Engineer: The target is a SAM-dependent methyltransferase from Cyanophyceae, an enzyme of the family that transfers methyl groups from S-adenosylmethionine. The sequence may be only one domain of it. The binder is a nanobody.
Target sequence: MKNSIQNHYQNLASQYDKFWGDSSQFINFLTQAIIENLQLKPTDILVDLGCGTGIYSKEIRAQINLKNKIICVDPSDKMLEKIPNNSYYQTVVKDAVEFANEPGNYDKILIKEMIHHIDNKEKLLKGLFYRLNKQGILLIILLPPTIEYPLFKQALSVYESVQPHYNDLVNLCENIGFKTKVNFIDYNVSISKEKYFNMVKNRYMSLLSRFNDEELEQGLIEMRENYTNVSNLEFCDRFVFLVAKK
Starting nanobody: QVQLQESGGGLVQAGGSLRLSCTASGRTYIVITMGWFRQAPGKDREFVAAIRWRGGSTDNAGSVKGRFTISRDNAKNTVYLQMNSLKPEDTAVYYCAANVGISRRDPSKYAYWGQGTQVTVSS

A model of the two together, with the target as the first chain:
Amino acid sequence: MKNSIQNHYQNLASQYDKFWGDSSQFINFLTQAIIENLQLKPTDILVDLGCGTGIYSKEIRAQINLKNKIICVDPSDKMLEKIPNNSYYQTVVKDAVEFANEPGNYDKILIKEMIHHIDNKEKLLKGLFYRLNKQGILLIILLPPTIEYPLFKQALSVYESVQPHYNDLVNLCENIGFKTKVNFIDYNVSISKEKYFNMVKNRYMSLLSRFNDEELEQGLIEMRENYTNVSNLEFCDRFVFLVAKK
Amino acid sequence: QVQLQESGGGLVQAGGSLRLSCTASGRTYIVITMGWFRQAPGKDREFVAAIRWRGGSTDNAGSVKGRFTISRDNAKNTVYLQMNSLKPEDTAVYYCAANVGISRRDPSKYAYWGQGTQVTVSS
């Protein structure tokens, strides 16, 4: 792995799910909450919009026997290569806004942690409203306005300056015609300090790509000073579950 | 890396009220949980209340539930313990503590402690 360090940013996508996903308990827990908030039925047609390497689509299929292929949409063909080409998944290399505005009818749509990358959120959400069948559910999962992650100060400050408040999305969805509900899903994390520091070093979240190698190393030194007296880092990973029903 | 300073202790009659304050300084951004503990002479340090620095969820020991309220003012880096309906059994040294983790009740998980403030409740 370390032998191809020159393409760190391109490697980040393939490693992100691996580092966070090494906690199978976490992925299992969050997927149970996803299934519940989508009210997912075996006969549903599910879209995983911005699916990445498909880790949650795979876990959804492990927990519920869907009769239809999960439609896994991502603009990156490299990420979609991690999803098996079989009878369980249909992969679509496509921008989310383009997908939302093409013909199709779906029962449930999942957007996990990618909505903040979309410039024209209104065009996306309007398109998805028309793609959803009657009684269909759009589930948007995002991080809250502030996080408890044990990052260095500058990373936390940058996060707080750019993370939109979920109420803006609620208002937008309701103006389009969705009936919305917001749930908070909390998972308590206990992770090896050294594992987490390595995840930060490898820029496990997109925020960390804003720091060059020298700035990131200075941040890691700060983190070592902050957490000298602990071997495990404990924090709450809170997710905002915006349930938008047609 | 975090310094804690309590204030507001003192002598009060049973049934009275008192408000403790705890001001944090230094690298306060690393704090996840703030707690109050107390220790009466000859007894072990006992959990009183805790609050999440962000999000504000609280936890109170059963012996003080309904009587004590923990709150925070993040702009002032300060946590308060409002103590109402005080009893002689509440007499103790009260300690403010900070945890860089999520544990609320276990004093061994708190890395930073204030020096303590005496609360005395007379009958």
Where does the nanobody sit?

Analyst: It sits on a patch built from three kinds of structure. Helices supply Lys153, Leu156, Glu222, Glu225, Asn226 and Tyr227; strands supply Asn188, Glu234, Phe235, Cys236 and Arg238; loops add Thr146, Ile147 and Glu148. The patch is rich in acids, with some aromatic and greasy surface. Numbers run sequentially along each chain. Everything here is computed, not measured: both the complexes and the binding outcomes are model predictions.

Engineer: The first step changes two CDR1 residues of the nanobody, Arg27→Trp/Tyr29→Ile. What happens?

Analyst: The pair is computed to be strongly unfavorable, so the template stays as it is. In the template, Arg27 forms a salt bridge with target Glu225 and a hydrogen bond to Asn226, while Tyr29 lies on Lys153 and hydrogen-bonds to Glu222 and Asn226. Neither replacement is placed reliably. Trp and Ile cannot supply Arg27's charge or Tyr29's hydroxyl, which probably matters, but the two effects cannot be separated.

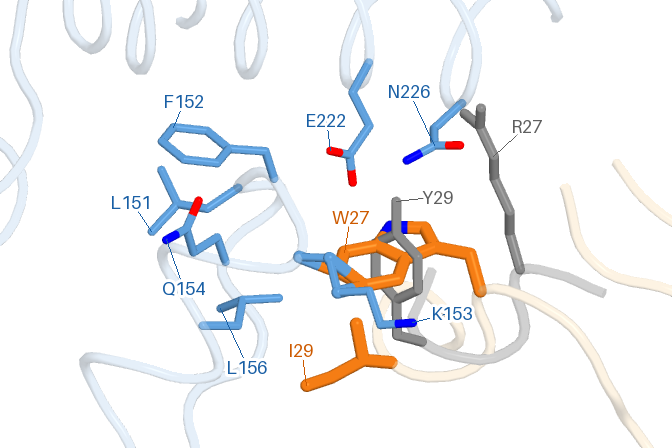
Arg27→Trp/Tyr29→Ile near target residues Lys153, Leu156, Glu222 and Asn226, with the old side chains gray, the new ones orange and the target blue. The close-ups each come from a single predicted structure, whose polar contacts are dashed; the text follows the consensus of the predictions, so the two can differ.

Engineer: Next comes Val31→Leu/Ile102→Arg, one mutation in CDR1 and one in CDR3.

Analyst: This is computed to be unfavorable, and the template is kept. Residue 31 has no steady target contact either way. Ile102 rests against Asn188, Glu234 and Phe235; Arg102 keeps those contacts and adds hydrogen bonds to the backbone of Val189 and Phe235. Nearby, however, the nanobody's Ile32 loses Phe235. That loss may contribute, though the contacts don't settle the matter.

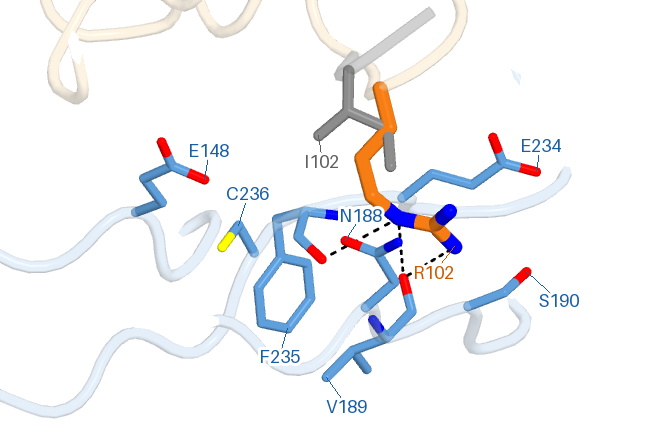
Ile102→Arg near target residues Asn188, Val189, Glu234 and Phe235.

Engineer: Now a single CDR1 mutation, Ile32→Thr. Does a smaller, more polar side chain work there?

Analyst: It is computed to be unfavorable, so Ile32 remains. Ile32 packs against target Phe235, and Thr32 makes no steady contact at all. The likely reason is that Thr offers too little greasy surface to cover an aromatic ring.

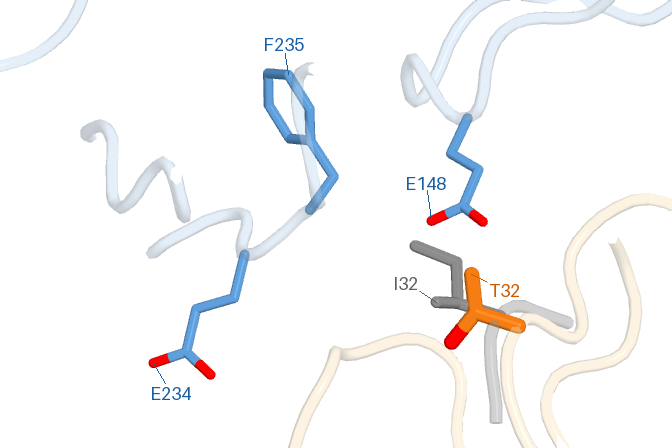
Ile32→Thr near target residues Glu148, Glu234 and Phe235.

Engineer: In CDR2, Arg54→Tyr trades a positive charge for an aromatic ring.

Analyst: On this template, the mutation is computed to be strongly unfavorable and is not carried forward. Arg54 touches Thr146 and forms a salt bridge with Glu160. Tyr54 only grazes Glu148 and Arg238. The nanobody's Arg52 also ends up near Arg238, a like charge, and Ile32 loses Phe235. Losing the charge pairing with Glu160 is a plausible cause.

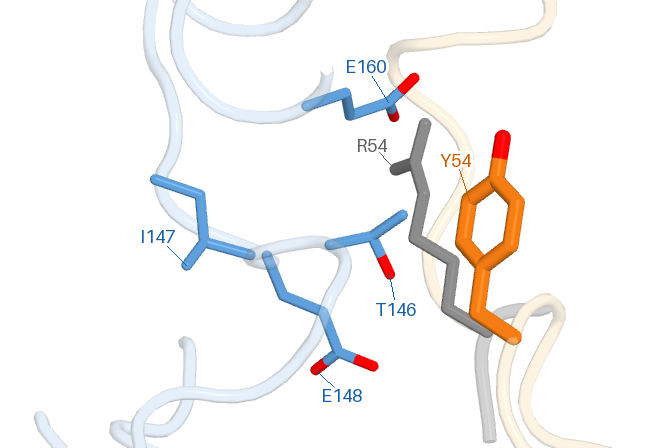
Arg54→Tyr near target residues Thr146, Ile147, Glu148 and Glu160.

Engineer: Back to CDR1 for Ile30→Pro/Thr33→Ala.

Analyst: Computed to be unfavorable; the template holds. Oddly, the contacts look no poorer. Ile30 sits against Asn226, and Pro30 reaches both Asn226 and Tyr227. Thr33 and Ala33 have no steady target contact, and Tyr29 even gains a hydrogen bond to the backbone of Lys153. The contacts therefore don't explain the result, and neither mutation can be singled out.

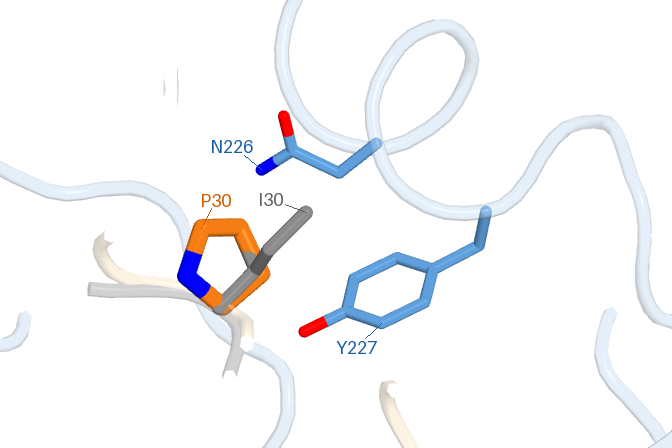
Ile30→Pro near target residues Asn226 and Tyr227.

Engineer: The following step is Ile30→Gly/Arg52→His, spanning CDR1 and CDR2.

Analyst: The combination is computed to be strongly unfavorable, and both original residues stay. Ile30 covers part of Asn226, and Arg52 forms a salt bridge with Glu148. In the new model neither position is placed with confidence. Gly has no side chain to fill Ile30's place, and His is a shorter, weaker base than Arg; either could be responsible.

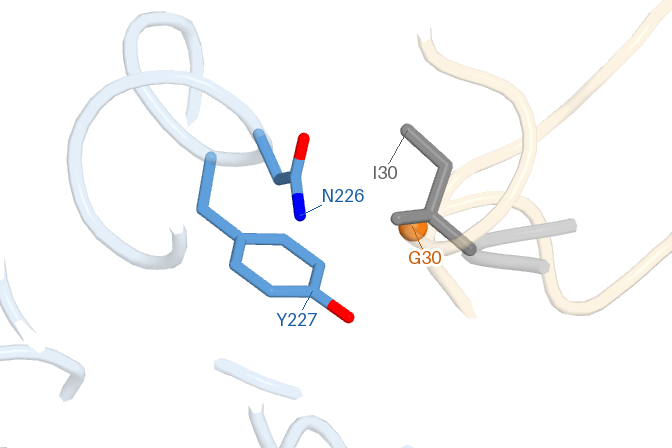
Ile30→Gly near target residues Asn226 and Tyr227.

Engineer: What about Tyr29→His on its own? It is still a ring that can hydrogen-bond.

Analyst: It is computed to be strongly unfavorable, so Tyr29 is retained. His29 still lies on Lys153 and still hydrogen-bonds to Asn226, but the hydrogen bond to Glu222 disappears. Since this mutation stands alone, the result belongs to position 29. The smaller ring and the missing bond are the likely reasons.

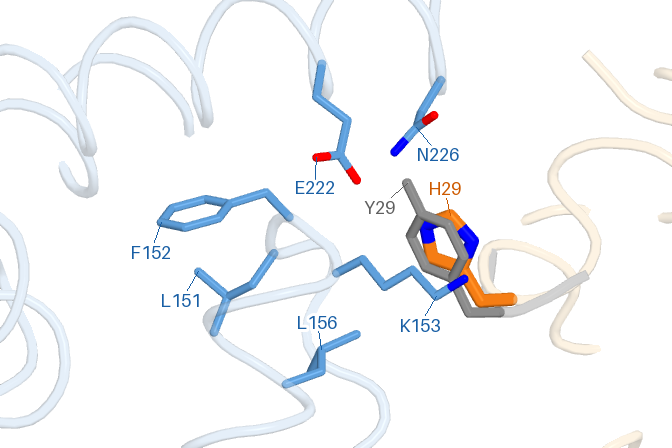
Tyr29→His near target residues Lys153, Leu156, Glu222 and Asn226.

Engineer: Arg27→Gly/Ile32→Val is another CDR1 pair.

Analyst: This one is also computed to be strongly unfavorable, and the template doesn't change. Gly27 cannot replace Arg27's salt bridge with Glu225 or its hydrogen bond to Asn226. Val32 is a slightly smaller stand-in for Ile32 on Phe235. The model places neither confidently. Losing the Arg27 charge is the more drastic chemical change, but the pair doesn't prove it is the cause.

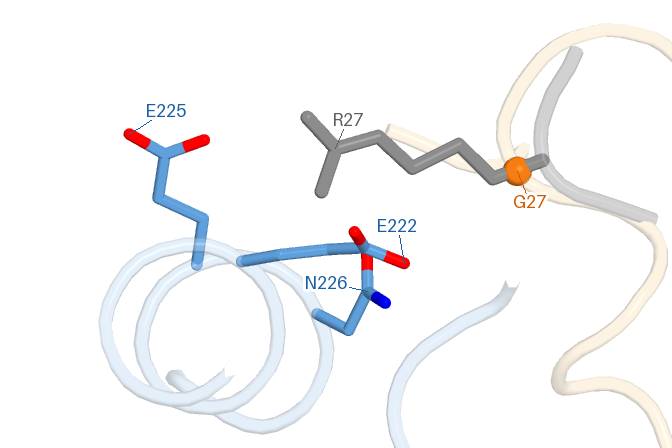
Arg27→Gly near target residues Glu222, Glu225 and Asn226.

Engineer: Position 32 again, this time Ile32→Lys.

Analyst: It is computed to be favorable, and Lys32 joins the template. Lys32 keeps the contact with Phe235, extends over Glu148 and hydrogen-bonds to Tyr227. The backbone of Ile102 also gains a hydrogen bond to Glu234. A long chain with a positive end probably suits a spot that is part aromatic, part acidic.

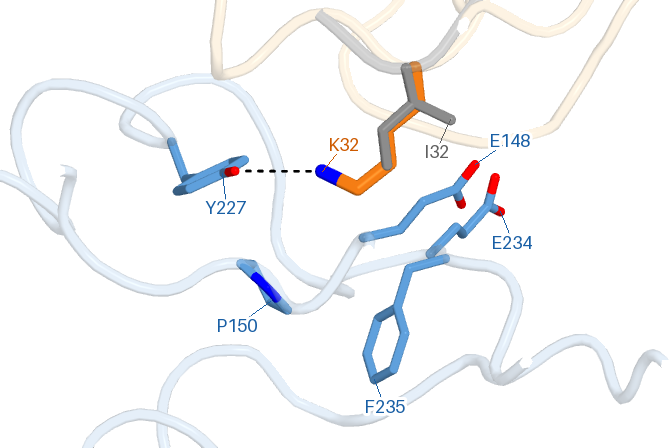
Ile32→Lys near target residues Glu148, Tyr227, Glu234 and Phe235.

Engineer: From that new template, Lys32→Leu/Arg52→Ser removes two positive charges.

Analyst: The pair is computed to be about neutral, so it isn't adopted. Leu32 still packs against Glu148 and Phe235 but loses the hydrogen bond to Tyr227, and Ser52 loses the salt bridge with Glu148. Several neighboring contacts go too. On contacts alone one would expect a penalty, so they don't explain this result.

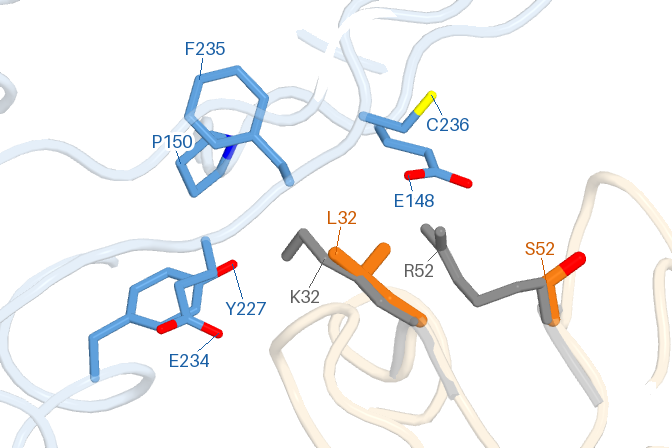
Lys32→Leu/Arg52→Ser near target residues Glu148, Tyr227, Phe235 and Cys236.

Engineer: Moving to CDR3, the next step is Gly101→Phe/Ile102→Glu.

Analyst: Computed to be strongly unfavorable; the template stays. Gly101 merely grazes Glu234, while Ile102 packs on Asn188, Glu234 and Phe235. Neither new side chain is placed reliably. Putting an acid beside Glu234 probably invites repulsion, but the bulky Phe101 could also be at fault.

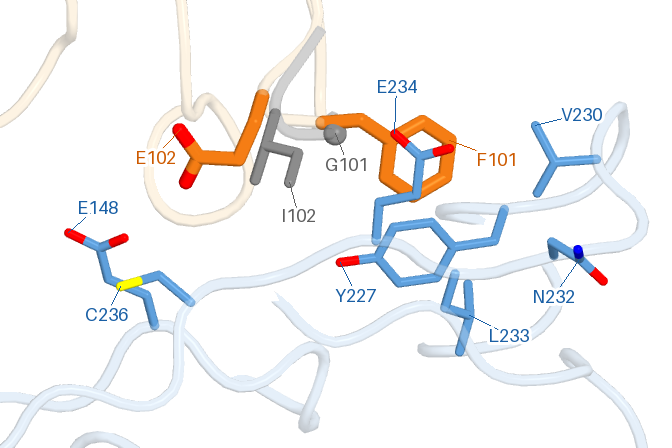
Gly101→Phe/Ile102→Glu near target residues Tyr227, Val230, Glu234 and Cys236.

Engineer: In CDR2, Arg54→Tyr returns, now with a neighbor: Arg54→Tyr/Gly55→His.

Analyst: Together they are computed to be favorable, and both enter the template. Arg54 now touches only Glu148, a contact Tyr54 keeps. Gly55 barely reaches Arg238, whereas His55 packs against Cys236 and Arg238 and hydrogen-bonds to Arg238. The added contacts of His55 probably help. Tyr54 alone fared badly earlier, but the template also differed then, so the credit can't be assigned.

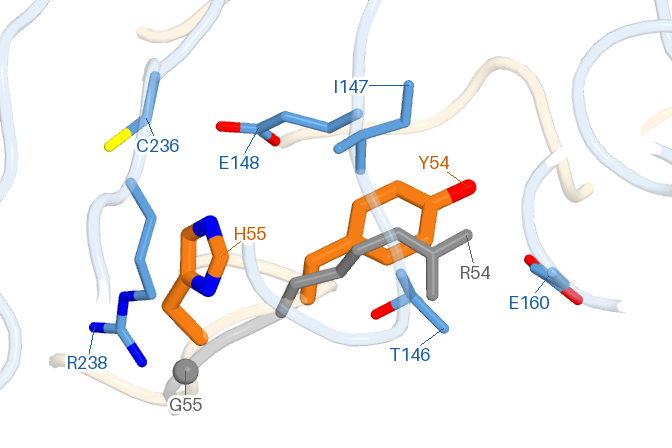
Arg54→Tyr/Gly55→His near target residues Thr146, Glu148, Cys236 and Arg238.

Engineer: Val31→Leu/Asp106→Asn pairs a CDR1 mutation with one in CDR3.

Analyst: The pair is computed to be favorable and is carried forward, although neither position has a steady target contact before or after. Changes appear elsewhere: Tyr29 touches Leu156, Lys32 reaches Glu234 and Tyr54 hydrogen-bonds to the backbone of Thr146, while His55 loses Arg238. Any benefit would have to be indirect, and the contacts don't show which mutation provides it.

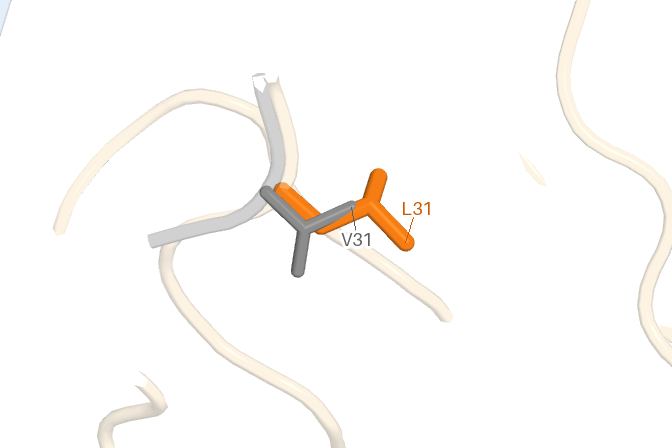
Val31→Leu, with no target residue close enough to be drawn.

Engineer: Arg52→Lys keeps the positive charge in CDR2. Is charge enough?

Analyst: Apparently not: the mutation is computed to be unfavorable, and Arg52 stays. Arg52's salt bridge with Glu148 is lost, and Lys52 only brushes Asn188 and Cys236. His55 gains hydrogen bonds to Glu148 and Arg238, but Tyr54 loses Cys236 and the backbone of Ser103 loses its hydrogen bond to Glu234. The shorter reach of Lys may be the reason.

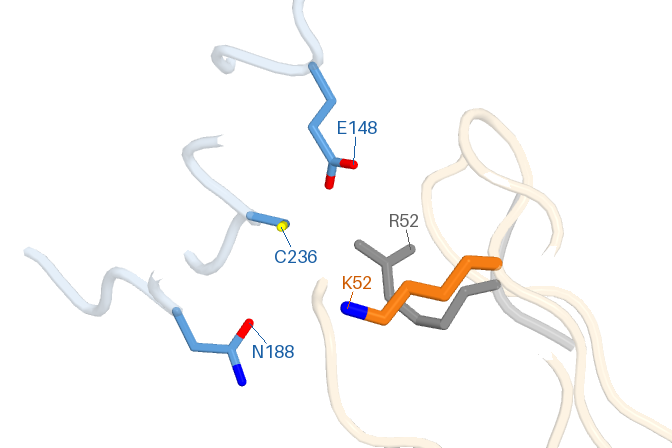
Arg52→Lys near target residues Glu148, Asn188 and Cys236.

Engineer: Next, Tyr29→Glu/Tyr54→Asn replaces two tyrosines at once.

Analyst: This is computed to be strongly unfavorable, so both tyrosines remain. Glu29 still touches Lys153 but sits near Glu222, another negative charge, and its hydrogen bonds are gone. Asn54 hydrogen-bonds to Glu148 but gives up Tyr54's broad contact with Thr146, Ile147, Glu148, Cys236 and Arg238. Repulsion and lost aromatic surface are both plausible causes.

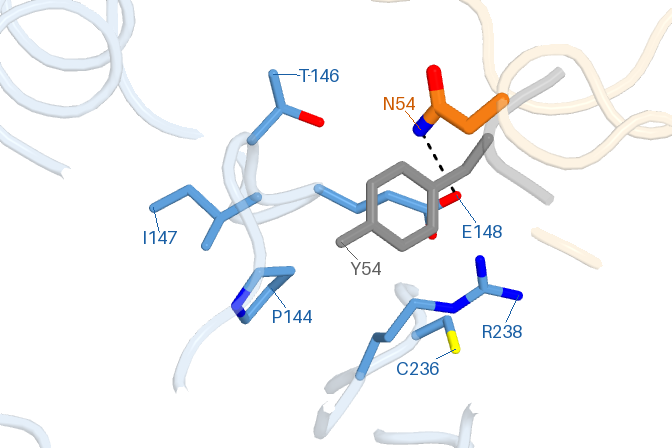
Tyr54→Asn near target residues Thr146, Ile147, Glu148, Cys236 and Arg238.

Engineer: And Gly101→Thr in CDR3?

Analyst: It is computed to be about neutral, so Gly101 stays. Thr101 packs against Glu234, which Gly101 only grazes, but the backbone of Ser103 loses its hydrogen bond to the same residue. The gain and the loss may roughly cancel.

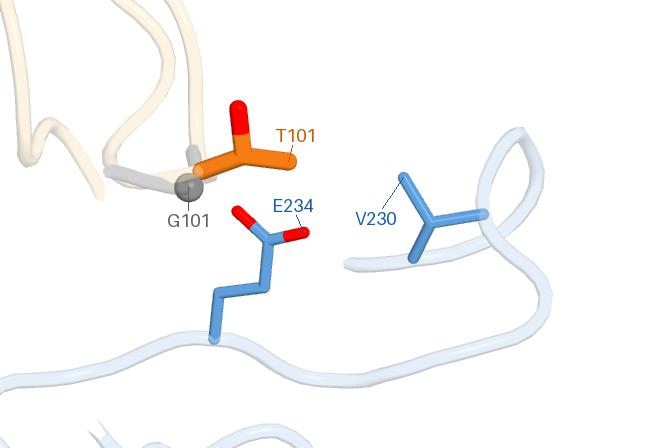
Gly101→Thr near target residues Val230 and Glu234.

Engineer: Which design is best overall, then?

Analyst: The template after Val31→Leu/Asp106→Asn. It also carries Ile32→Lys and Arg54→Tyr/Gly55→His, and is computed to be strongly favorable compared with the start.
Final nanobody: QVQLQESGGGLVQAGGSLRLSCTASGRTYILKTMGWFRQAPGKDREFVAAIRWYHGSTDNAGSVKGRFTISRDNAKNTVYLQMNSLKPEDTAVYYCAANVGISRRNPSKYAYWGQGTQVTVSS

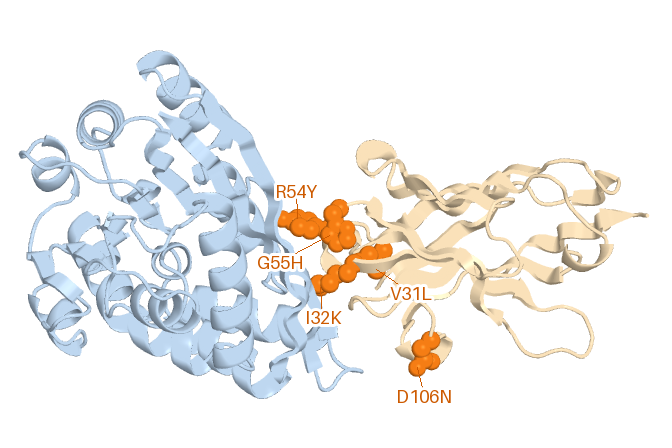
The whole final complex, with the target pale blue, the nanobody pale orange and the side chains that differ from the start as orange spheres.

Engineer: What does this target want from a binder?

Analyst: The predictions favor positive charge facing its acids. Arg27 pairs with Glu225 and Arg52 with Glu148. Lys52 alone is unfavorable, though Ser52 combined with Leu32 is neutral, so the need for Arg52 may depend on its surroundings. At position 32, a long side chain that covers Phe235 is favored: Lys beats Ile, and short, polar Thr does worse.

Tyr29 looks hardest to replace. His alone is strongly unfavorable, and the pairs containing Ile or Glu fare just as badly. Greasy Ile30 and Ile102 are also worth keeping, though their replacements were only tried in pairs. In CDR2, Tyr54 with His55 is favored as a unit; Tyr54 beside Gly55 failed on the starting template. Gly101 tolerates Thr without gaining from it.

What to avoid is an acid near Glu222 or Glu234, the loss of Arg27's charge, or small side chains where an aromatic or greasy surface needs cover, with the caution that much of this evidence comes from paired mutations. Leu31 and Asn106 are a reminder that residues without target contacts can still accompany a predicted gain, for reasons the contacts don't reveal.